A Three-Helix Minibinder Against a Bacterial Nitroreductase

How can one small protein satisfy a surface that is greasy in the middle and charged at the edges? That is the problem posed by this site on a nitroreductase from Gammaproteobacteria. Aromatic and aliphatic side chains form its centre, with acidic and basic residues around them, so a binder needs apolar groups and well-placed charges side by side. All structures and binding outcomes here are computed by a prediction model, not measured; whether any design really binds is unknown.

Target sequence: MSQNTPASEVLTQLLKQRYSCRQFLPKTVEHSTIEAILADAQLSPSNCNTQPWQVHVVSGDTLKKLSQTMLQKAKQQAYSMDFTASVEDYFGVFKQRHHDMASRYYQAQGIERDDTQARQAEIARNFTFFDAPHAVFMFMPIFGDGIRSAVDLGIYTQSFLLSLTARGLAGVPQGILSFFADDVREILGVSDEFKLAHGISFGYADESAPVNSRFMGRVPVSESVTFHE

Starting binder, 76 residues: SRLDRMTQRELHAEARRLIAELRRVGSPGAVAAASFDYYQLSWLGVDLDDPESLSPNQKLALEIVIDGLEQVLARE

The two are predicted to dock like this:
Amino acid sequence: MSQNTPASEVLTQLLKQRYSCRQFLPKTVEHSTIEAILADAQLSPSNCNTQPWQVHVVSGDTLKKLSQTMLQKAKQQAYSMDFTASVEDYFGVFKQRHHDMASRYYQAQGIERDDTQARQAEIARNFTFFDAPHAVFMFMPIFGDGIRSAVDLGIYTQSFLLSLTARGLAGVPQGILSFFADDVREILGVSDEFKLAHGISFGYADESAPVNSRFMGRVPVSESVTFHE
Amino acid sequence: SRLDRMTQRELHAEARRLIAELRRVGSPGAVAAASFDYYQLSWLGVDLDDPESLSPNQKLALEIVIDGLEQVLARE
Repeated sequence: MSQNTPASEVLTQLLKQRYSCRQFLPKTVEHSTIEAILADAQLSPSNCNTQPWQVHVVSGDTLKKLSQTMLQKAKQQAYSMDFTASVEDYFGVFKQRHHDMASRYYQAQGIERDDTQARQAEIARNFTFFDAPHAVFMFMPIFGDGIRSAVDLGIYTQSFLLSLTARGLAGVPQGILSFFADDVREILGVSDEFKLAHGISFGYADESAPVNSRFMGRVPVSESVTFHE
Repeated sequence: SRLDRMTQRELHAEARRLIAELRRVGSPGAVAAASFDYYQLSWLGVDLDDPESLSPNQKLALEIVIDGLEQVLARE
């Protein structure tokens, strides 16, 4: 039955529904559903249609091995990254927005500022994929300074997340997984020419979890947009 | 230990010094460790650039991070 819901309204509803889900049910997603999501994401535009995304979908024993390895490497402080990036680099309003995000995250869960054990445990949940049964790892080649392929990967990522949302699923992009790029490449058999930008944990959301209470907001469009004629 | 006797200002300065030293070493592992621990401190409510009074738990967490940074640097 074709409803006369305008396509623009459907798009806006999906953009509003998409959120960073950080607690998942153990229920696995059917492979055919994952294939459909990947097919949607493949329609993403890219610079010169180069389609530079190299996507690794991980489940089961491989996902467990990645989790165990990242937890071990974090304990050993044995990190590897392909890019130099730090939250230290955030400045002005961007630094303030990062702090506001962290504050909202802990307030939603009732975790006090001085409960450093609970806060440390929340950081570590990234390495167990928030109990998700699936993750994707997003690699790209570097052309020049890398900015073009990073932009293309971001477009792919948003298409992937919208397709998840349209199918009743949820996910969360995780830059922190990029701290283990060498280990992820080794486990997944990825060559060194492909650099790890981020991962995405995904599956069916646990809607009862306080961390999933949809506590994020956005600044007004006027703070990001200037019109010129 | 040495860290137990340090003030919050001294602990902040020591953490900043170690992070800067790891970045000067410049190996991929050293740079990544500096970035990860800055991220970790930020989520624990410890802002090395704009320090506030630390709770006892936050002070302990900063001391543990400092010990870890020293270990990474010693391996370089």

In the starting model, the binder's helix 2 does most of the work. Its F36 packs on the target's Y79, F127, I176 and F179, while its W43 packs on M101, A102, Y105, Y106 and I123. Around them, binder R23 pairs with target E88, D47 and D49 with K95, and E52 with R113. Each round below changes the incumbent, the best design so far.

1. Problem: Binder position 38, on helix 2, holds a tyrosine. What does a basic side chain do there, in the change Y38->R?
Solution: Predicted binding is stronger, and R38 enters the incumbent. Y38 packs on the target's V87 and E88. R38 gives up V87 but keeps E88 and adds a salt bridge to it, which probably outweighs the loss of the D49 bridge to K95. Opposite charges are the likely reason.

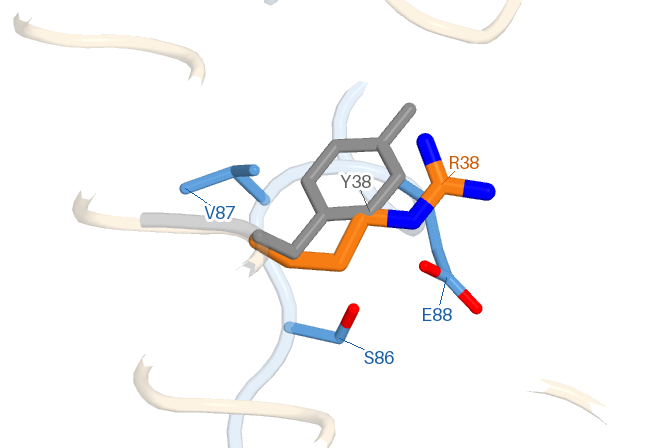
Close-up of Y38->R near target S86, V87 and E88, with the old side chain in gray, the new one in orange and the target's residues in blue. Dashes in these pictures mark polar contacts in a single prediction; the text goes by what most predictions agree on, which may be fewer bonds.

2. Problem: Can the binder use smaller side chains at two places at once? L44->S is on helix 2 and E52->D is in the loop after it.
Solution: Predicted binding is far weaker, so neither change is kept. L44 packs on the target's T116 and R119, and E52 forms a salt bridge with R113. The model no longer settles on a reliable way to dock the pair, so there are no new contacts to read. Serine offers little apolar surface, a plausible cause, but the round cannot separate the two changes.

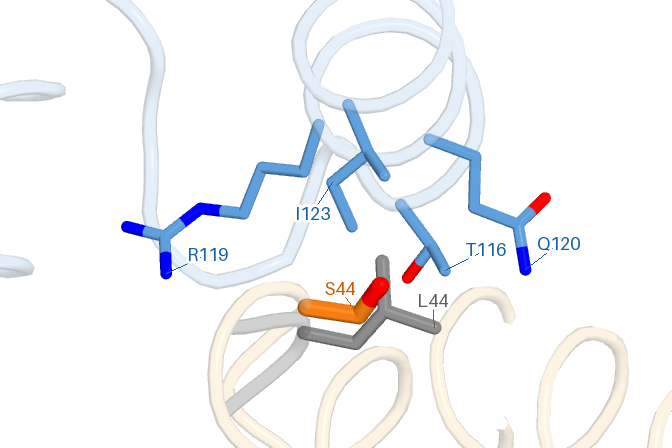
Close-up of L44->S near target T116, R119, Q120 and I123.

3. Problem: L60 is on helix 3, with no steady contact to the target. Does it matter if this greasy residue becomes acidic, L60->E?
Solution: Hardly: predicted binding is about the same, and the incumbent keeps L60. E60 finds no steady partner either. Nearby, binder S55 and N57 lose hydrogen bonds to the target's D114, yet the outcome barely registers it.

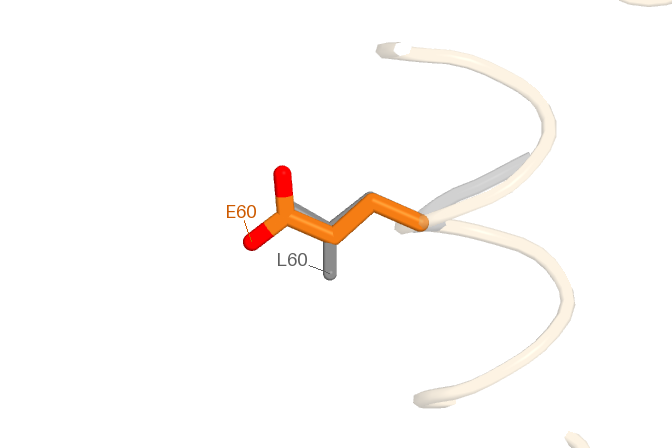
Close-up of L60->E, where no target residue is close enough to be drawn.

4. Problem: What if L60->E returns alongside D37->F, which puts an aromatic ring on helix 2 in place of an acid?
Solution: Predicted binding is stronger, and both changes join the incumbent. D37 has only a marginal contact with the target's Q77, whereas F37 packs against it. E60 still has no steady contact, and L60->E made little difference alone, so F37 is the likelier source of the gain, perhaps through its larger surface. D37->F is not tested by itself, so a joint effect remains possible.

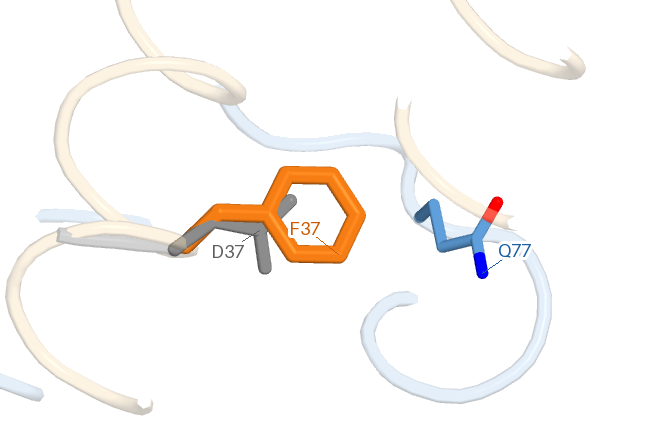
Close-up of D37->F near target Q77.

5. Problem: L54 is in the loop before helix 3 and has no steady contact with the target. Can it take a charge, as L54->D?
Solution: It can, at no clear benefit: predicted binding is about the same, and L54 stays. D54 has no steady contact. Around it, E52 loses its salt bridge to the target's R113 and L44 shifts its packing from T116 to I123, but G45 gains a backbone hydrogen bond to R113. These exchanges may roughly cancel.

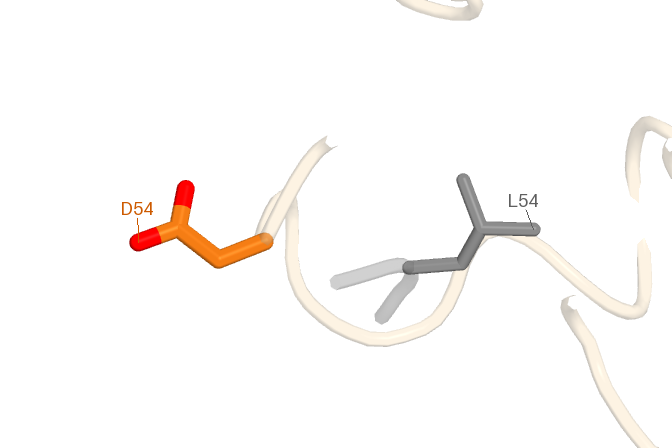
Close-up of L54->D, with the old binder laid onto the new pose and no target residue close enough to be drawn.

6. Problem: Does one extra carbon matter on helix 3, where D67->E keeps the negative charge?
Solution: Predicted binding hardly moves, so the incumbent stands. Neither acid has a steady contact with the target. Elsewhere, S35 gains a hydrogen bond to the backbone of A85 while S53 loses one to R113. With charge preserved and no contact at stake, a flat result is unsurprising.

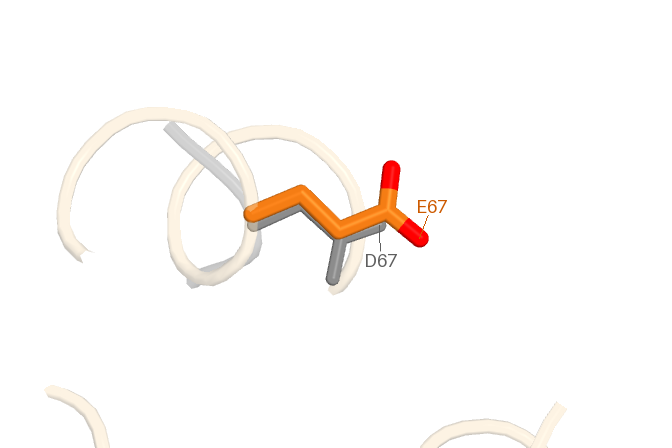
Close-up of D67->E, where no target residue is close enough to be drawn.

7. Problem: Is there room for more bulk? A32->F enlarges a helix 2 residue, and Q71->R adds a longer, charged one on helix 3.
Solution: Predicted binding is far weaker, and both changes are dropped. A32 packs on the target's Y79, S80 and M81, while Q71 only grazes Q77. The model offers no trustworthy docked arrangement for the variant. Phenylalanine may be too large for the space alanine fills, but Q71->R could contribute too.

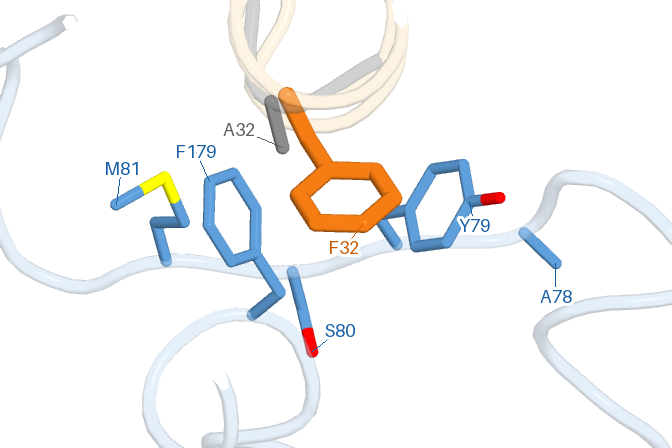
Close-up of A32->F near target A78, Y79, S80, M81 and F179, with the variant laid onto the earlier design's pose.

8. Problem: R23 is the binder's basic residue on helix 1. What follows from making it a neutral proline, R23->P?
Solution: Predicted binding is weaker, and R23 remains. It makes a hydrogen bond to the target's S86 and a salt bridge with E88; P23 makes no steady contact. Proline has no charge to offer E88, the simplest explanation, although the binder's E52 and S53 also lose their contacts with R113.

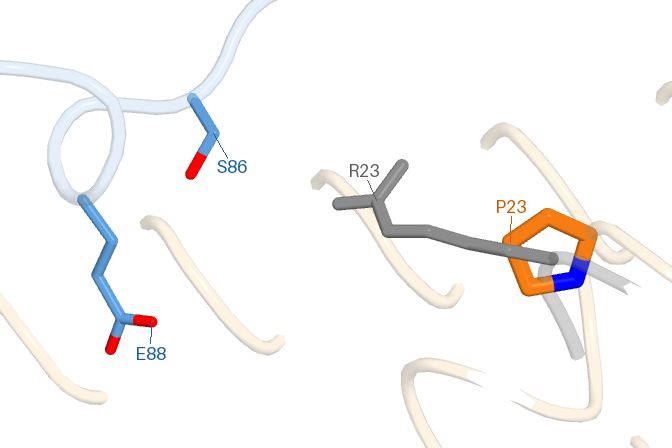
Close-up of R23->P near target S86 and E88.

9. Problem: The target's R113 is basic. Does an acid close by help, with S55->D at the loop's end, when D4->A also removes a charge near the binder's start?
Solution: Predicted binding is about level with the incumbent, which is retained. S55 packs on D114; D55 turns to R113 and forms a salt bridge. But E52 loses its own bridge to R113, so one acid may simply replace another. Position 4 has no steady contact before or after.

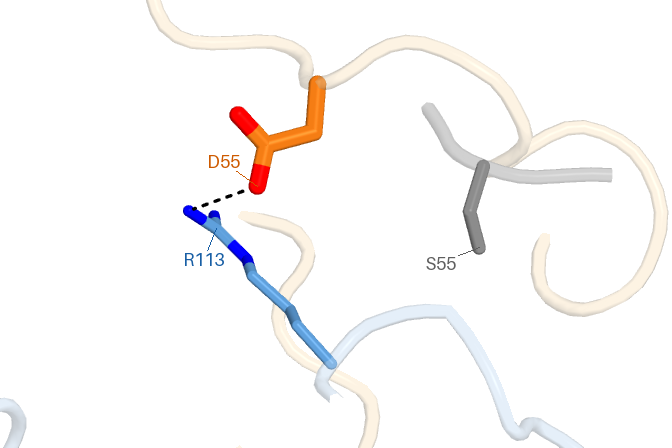
Close-up of S55->D near target R113, with the old binder laid onto the new pose.

10. Problem: How does S55->D fare when paired instead with D67->E on helix 3?
Solution: No real difference appears in predicted binding, and the incumbent carries on unchanged. D55 packs on the target's R113, this time without a salt bridge, while E52 again loses its bridge and N57 its hydrogen bond to the backbone of D114. G45 gains a backbone hydrogen bond to R113. E67 stays without steady contact. Gains and losses plausibly offset.

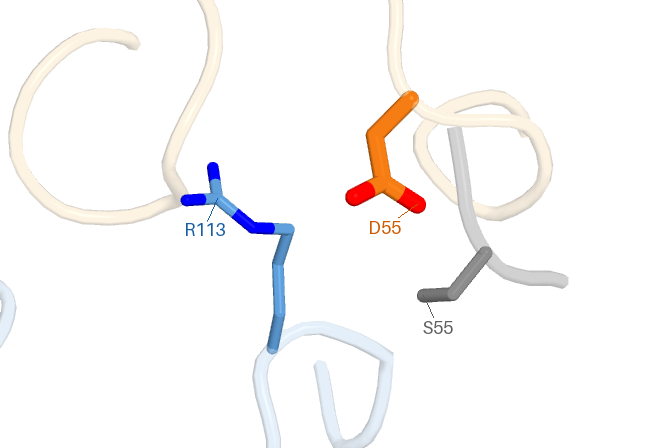
Close-up of S55->D near target R113, with the old binder laid onto the new pose.

11. Problem: Would larger apolar groups serve on both helices, R23->W on helix 1 and A32->M on helix 2?
Solution: Predicted binding is far weaker, and neither change is adopted. R23 bonds to the target's S86 and E88, and A32 packs on Y79, S80 and M81. No dependable pose emerges for the variant. Tryptophan cannot replace arginine's charge and methionine is bulkier than alanine; either could be to blame.

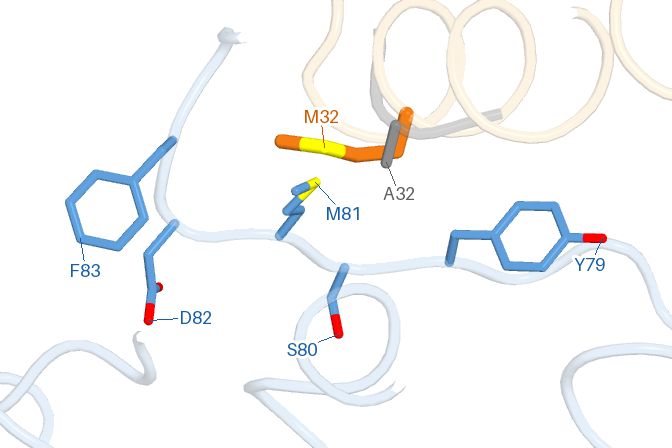
Close-up of A32->M near target Y79, S80, M81, D82 and F83.

12. Problem: Must the central ring of helix 2 be aromatic? F36->L tests this, together with G68->A on helix 3.
Solution: Predicted binding is weaker, and F36 and G68 stay. L36 still packs on the target's Y79, I176 and F179 but loses F127, while A68 gains packing on Q77. The smaller, non-aromatic leucine probably fills the greasy centre less well, though G68->A is not ruled out.

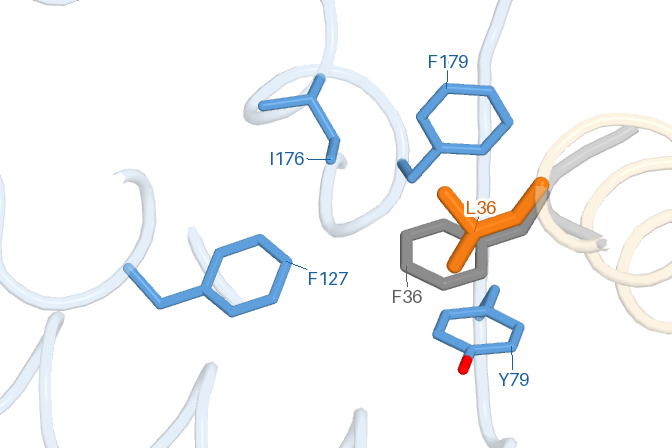
Close-up of F36->L near target Y79, F127, I176 and F179.

13. Problem: What does a long, charged side chain do on helix 2, in A33->K?
Solution: Predicted binding is far weaker, so A33 is kept. Both residues pack on the target's Y79, yet in the variant the binder's R75 loses its hydrogen bonds to the backbone of Q76 and Q77. Lysine's size and charge may suit this spot poorly, but the contacts do not fully explain so large a drop.

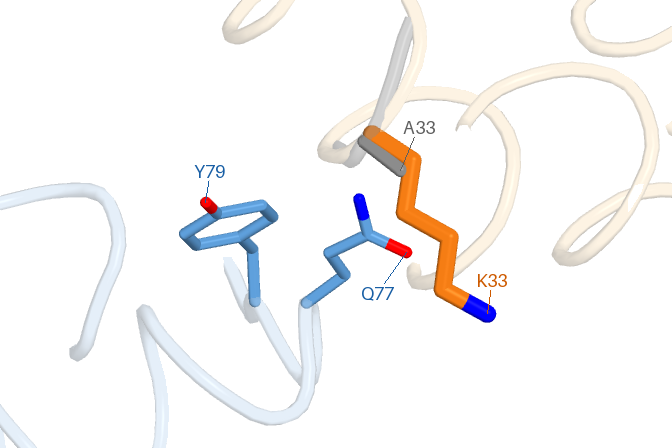
Close-up of A33->K near target Q77 and Y79.

14. Problem: Can S35 on helix 2 lose its hydroxyl while helix 3 gains an acid, through S35->A and Q58->D?
Solution: Predicted binding is much the same, and the incumbent is left alone. A35 keeps S35's packing on the target's F179 and adds M81. Q58 has a hydrogen bond to R113; D58 has a salt bridge instead, but E52 loses its own. As in other rounds, acids seem to trade places around one arginine.

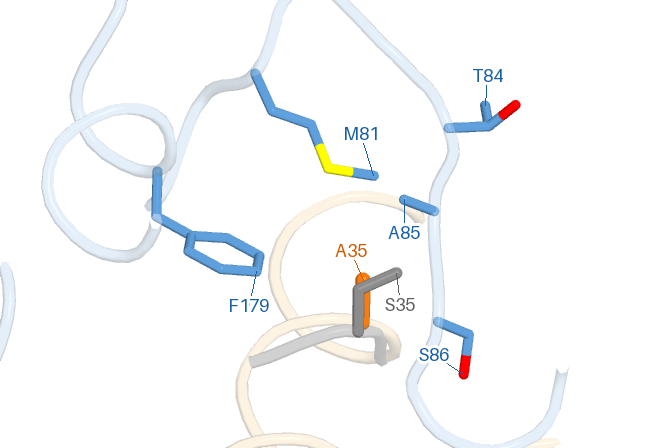
Close-up of S35->A near target M81, T84, A85, S86 and F179.

15. Problem: What if F36 becomes polar and L44 aromatic, both on helix 2, as F36->Q and L44->Y?
Solution: Predicted binding is far weaker, and both changes are rejected. Q36 keeps the target's Y79 and F179 but loses F127 and I176. Y44 touches the same T116, R119 and Q120 as L44 does. A polar group among greasy neighbours is the likelier fault, though the pairing leaves doubt.

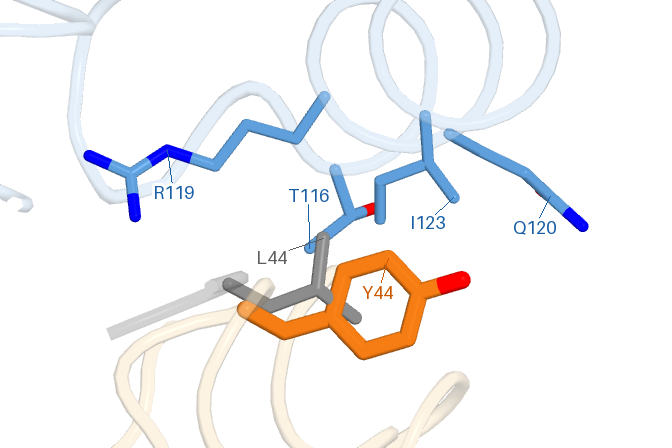
Close-up of L44->Y near target T116, R119, Q120 and I123.

16. Problem: Does trimming helix 2 while filling out helix 3 help, by A32->G and G68->I?
Solution: Predicted binding is weaker, so the incumbent is unaltered. A32's packing on the target's Y79, S80 and M81 fades to marginal contact at G32, while I68 gains packing on Q77. Glycine's missing side chain may cost more than isoleucine returns, but the round cannot divide the blame.

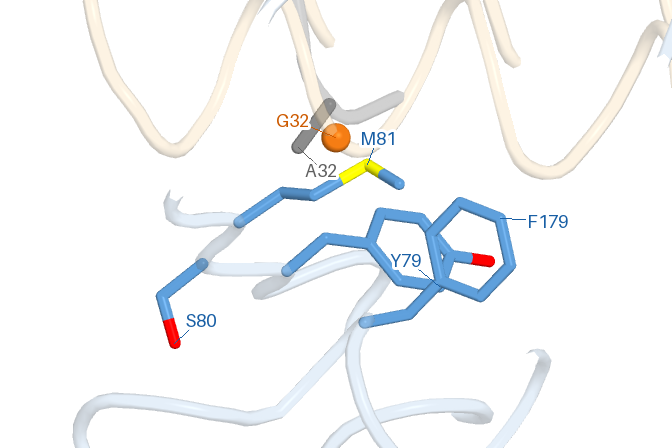
Close-up of A32->G near target Y79, S80, M81 and F179.

17. Problem: How does F36->Q fare with a different partner, G45->L in the loop after helix 2?
Solution: Predicted binding is far weaker, and neither change is carried forward. Q36 again loses the target's F127 and I176. L45 gains packing on H99, where G45 has only faint contact with R113 and R119. Glutamine's polarity again fits the result, without being isolated.

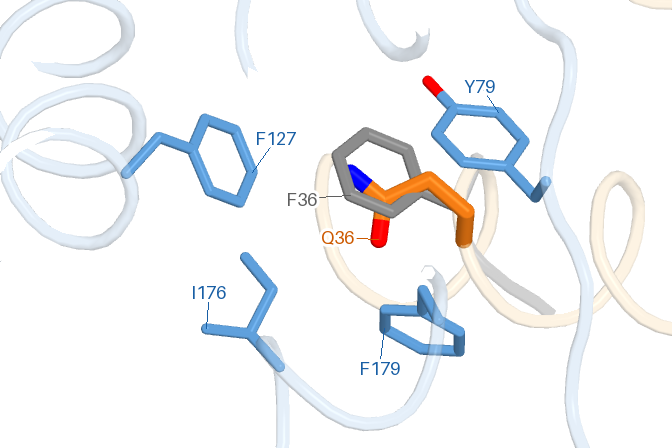
Close-up of F36->Q near target Y79, F127, I176 and F179.

The best design is therefore the incumbent set in round 4, carrying Y38->R, D37->F and L60->E. Its predicted binding is far stronger than the starting design's.

Final binder: SRLDRMTQRELHAEARRLIAELRRVGSPGAVAAASFFRYQLSWLGVDLDDPESLSPNQKEALEIVIDGLEQVLARE

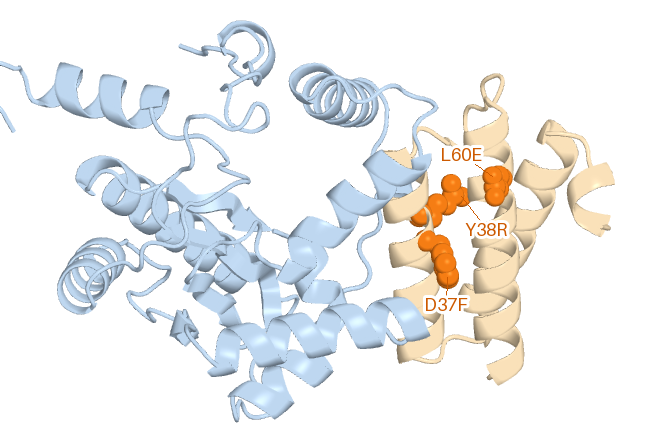
The whole final complex, with the target in pale blue, the binder in pale orange and the side chains that differ from the start as orange spheres.

What does this target want from a binder? The predictions favor a helix 2 that places large apolar groups over the greasy centre. F36 seems best left aromatic: leucine and glutamine there appear only in weaker rounds, always with a partner change. W43, never varied, holds the broadest set of contacts beside it. L44 looks best left alone, though its changes were also paired. Position 32 appears to favor alanine, since glycine, methionine and phenylalanine all sit in weaker pairs, and A33 should not become lysine.

At the edge, the target's E88 favors basic partners: R38 helps on its own, and replacing R23 with proline hurts. F37 probably helps by covering Q77. Near R113, an acid is reasonable, but adding another at position 55 or 58 brings no predicted gain, because contacts there tend to swap. Positions 54, 60 and 67, without steady contacts, tolerate the single changes tried. The main things to avoid are polar groups in the greasy centre, added bulk or charge where helix 2 lies close to Y79, and the loss of positive charge facing E88.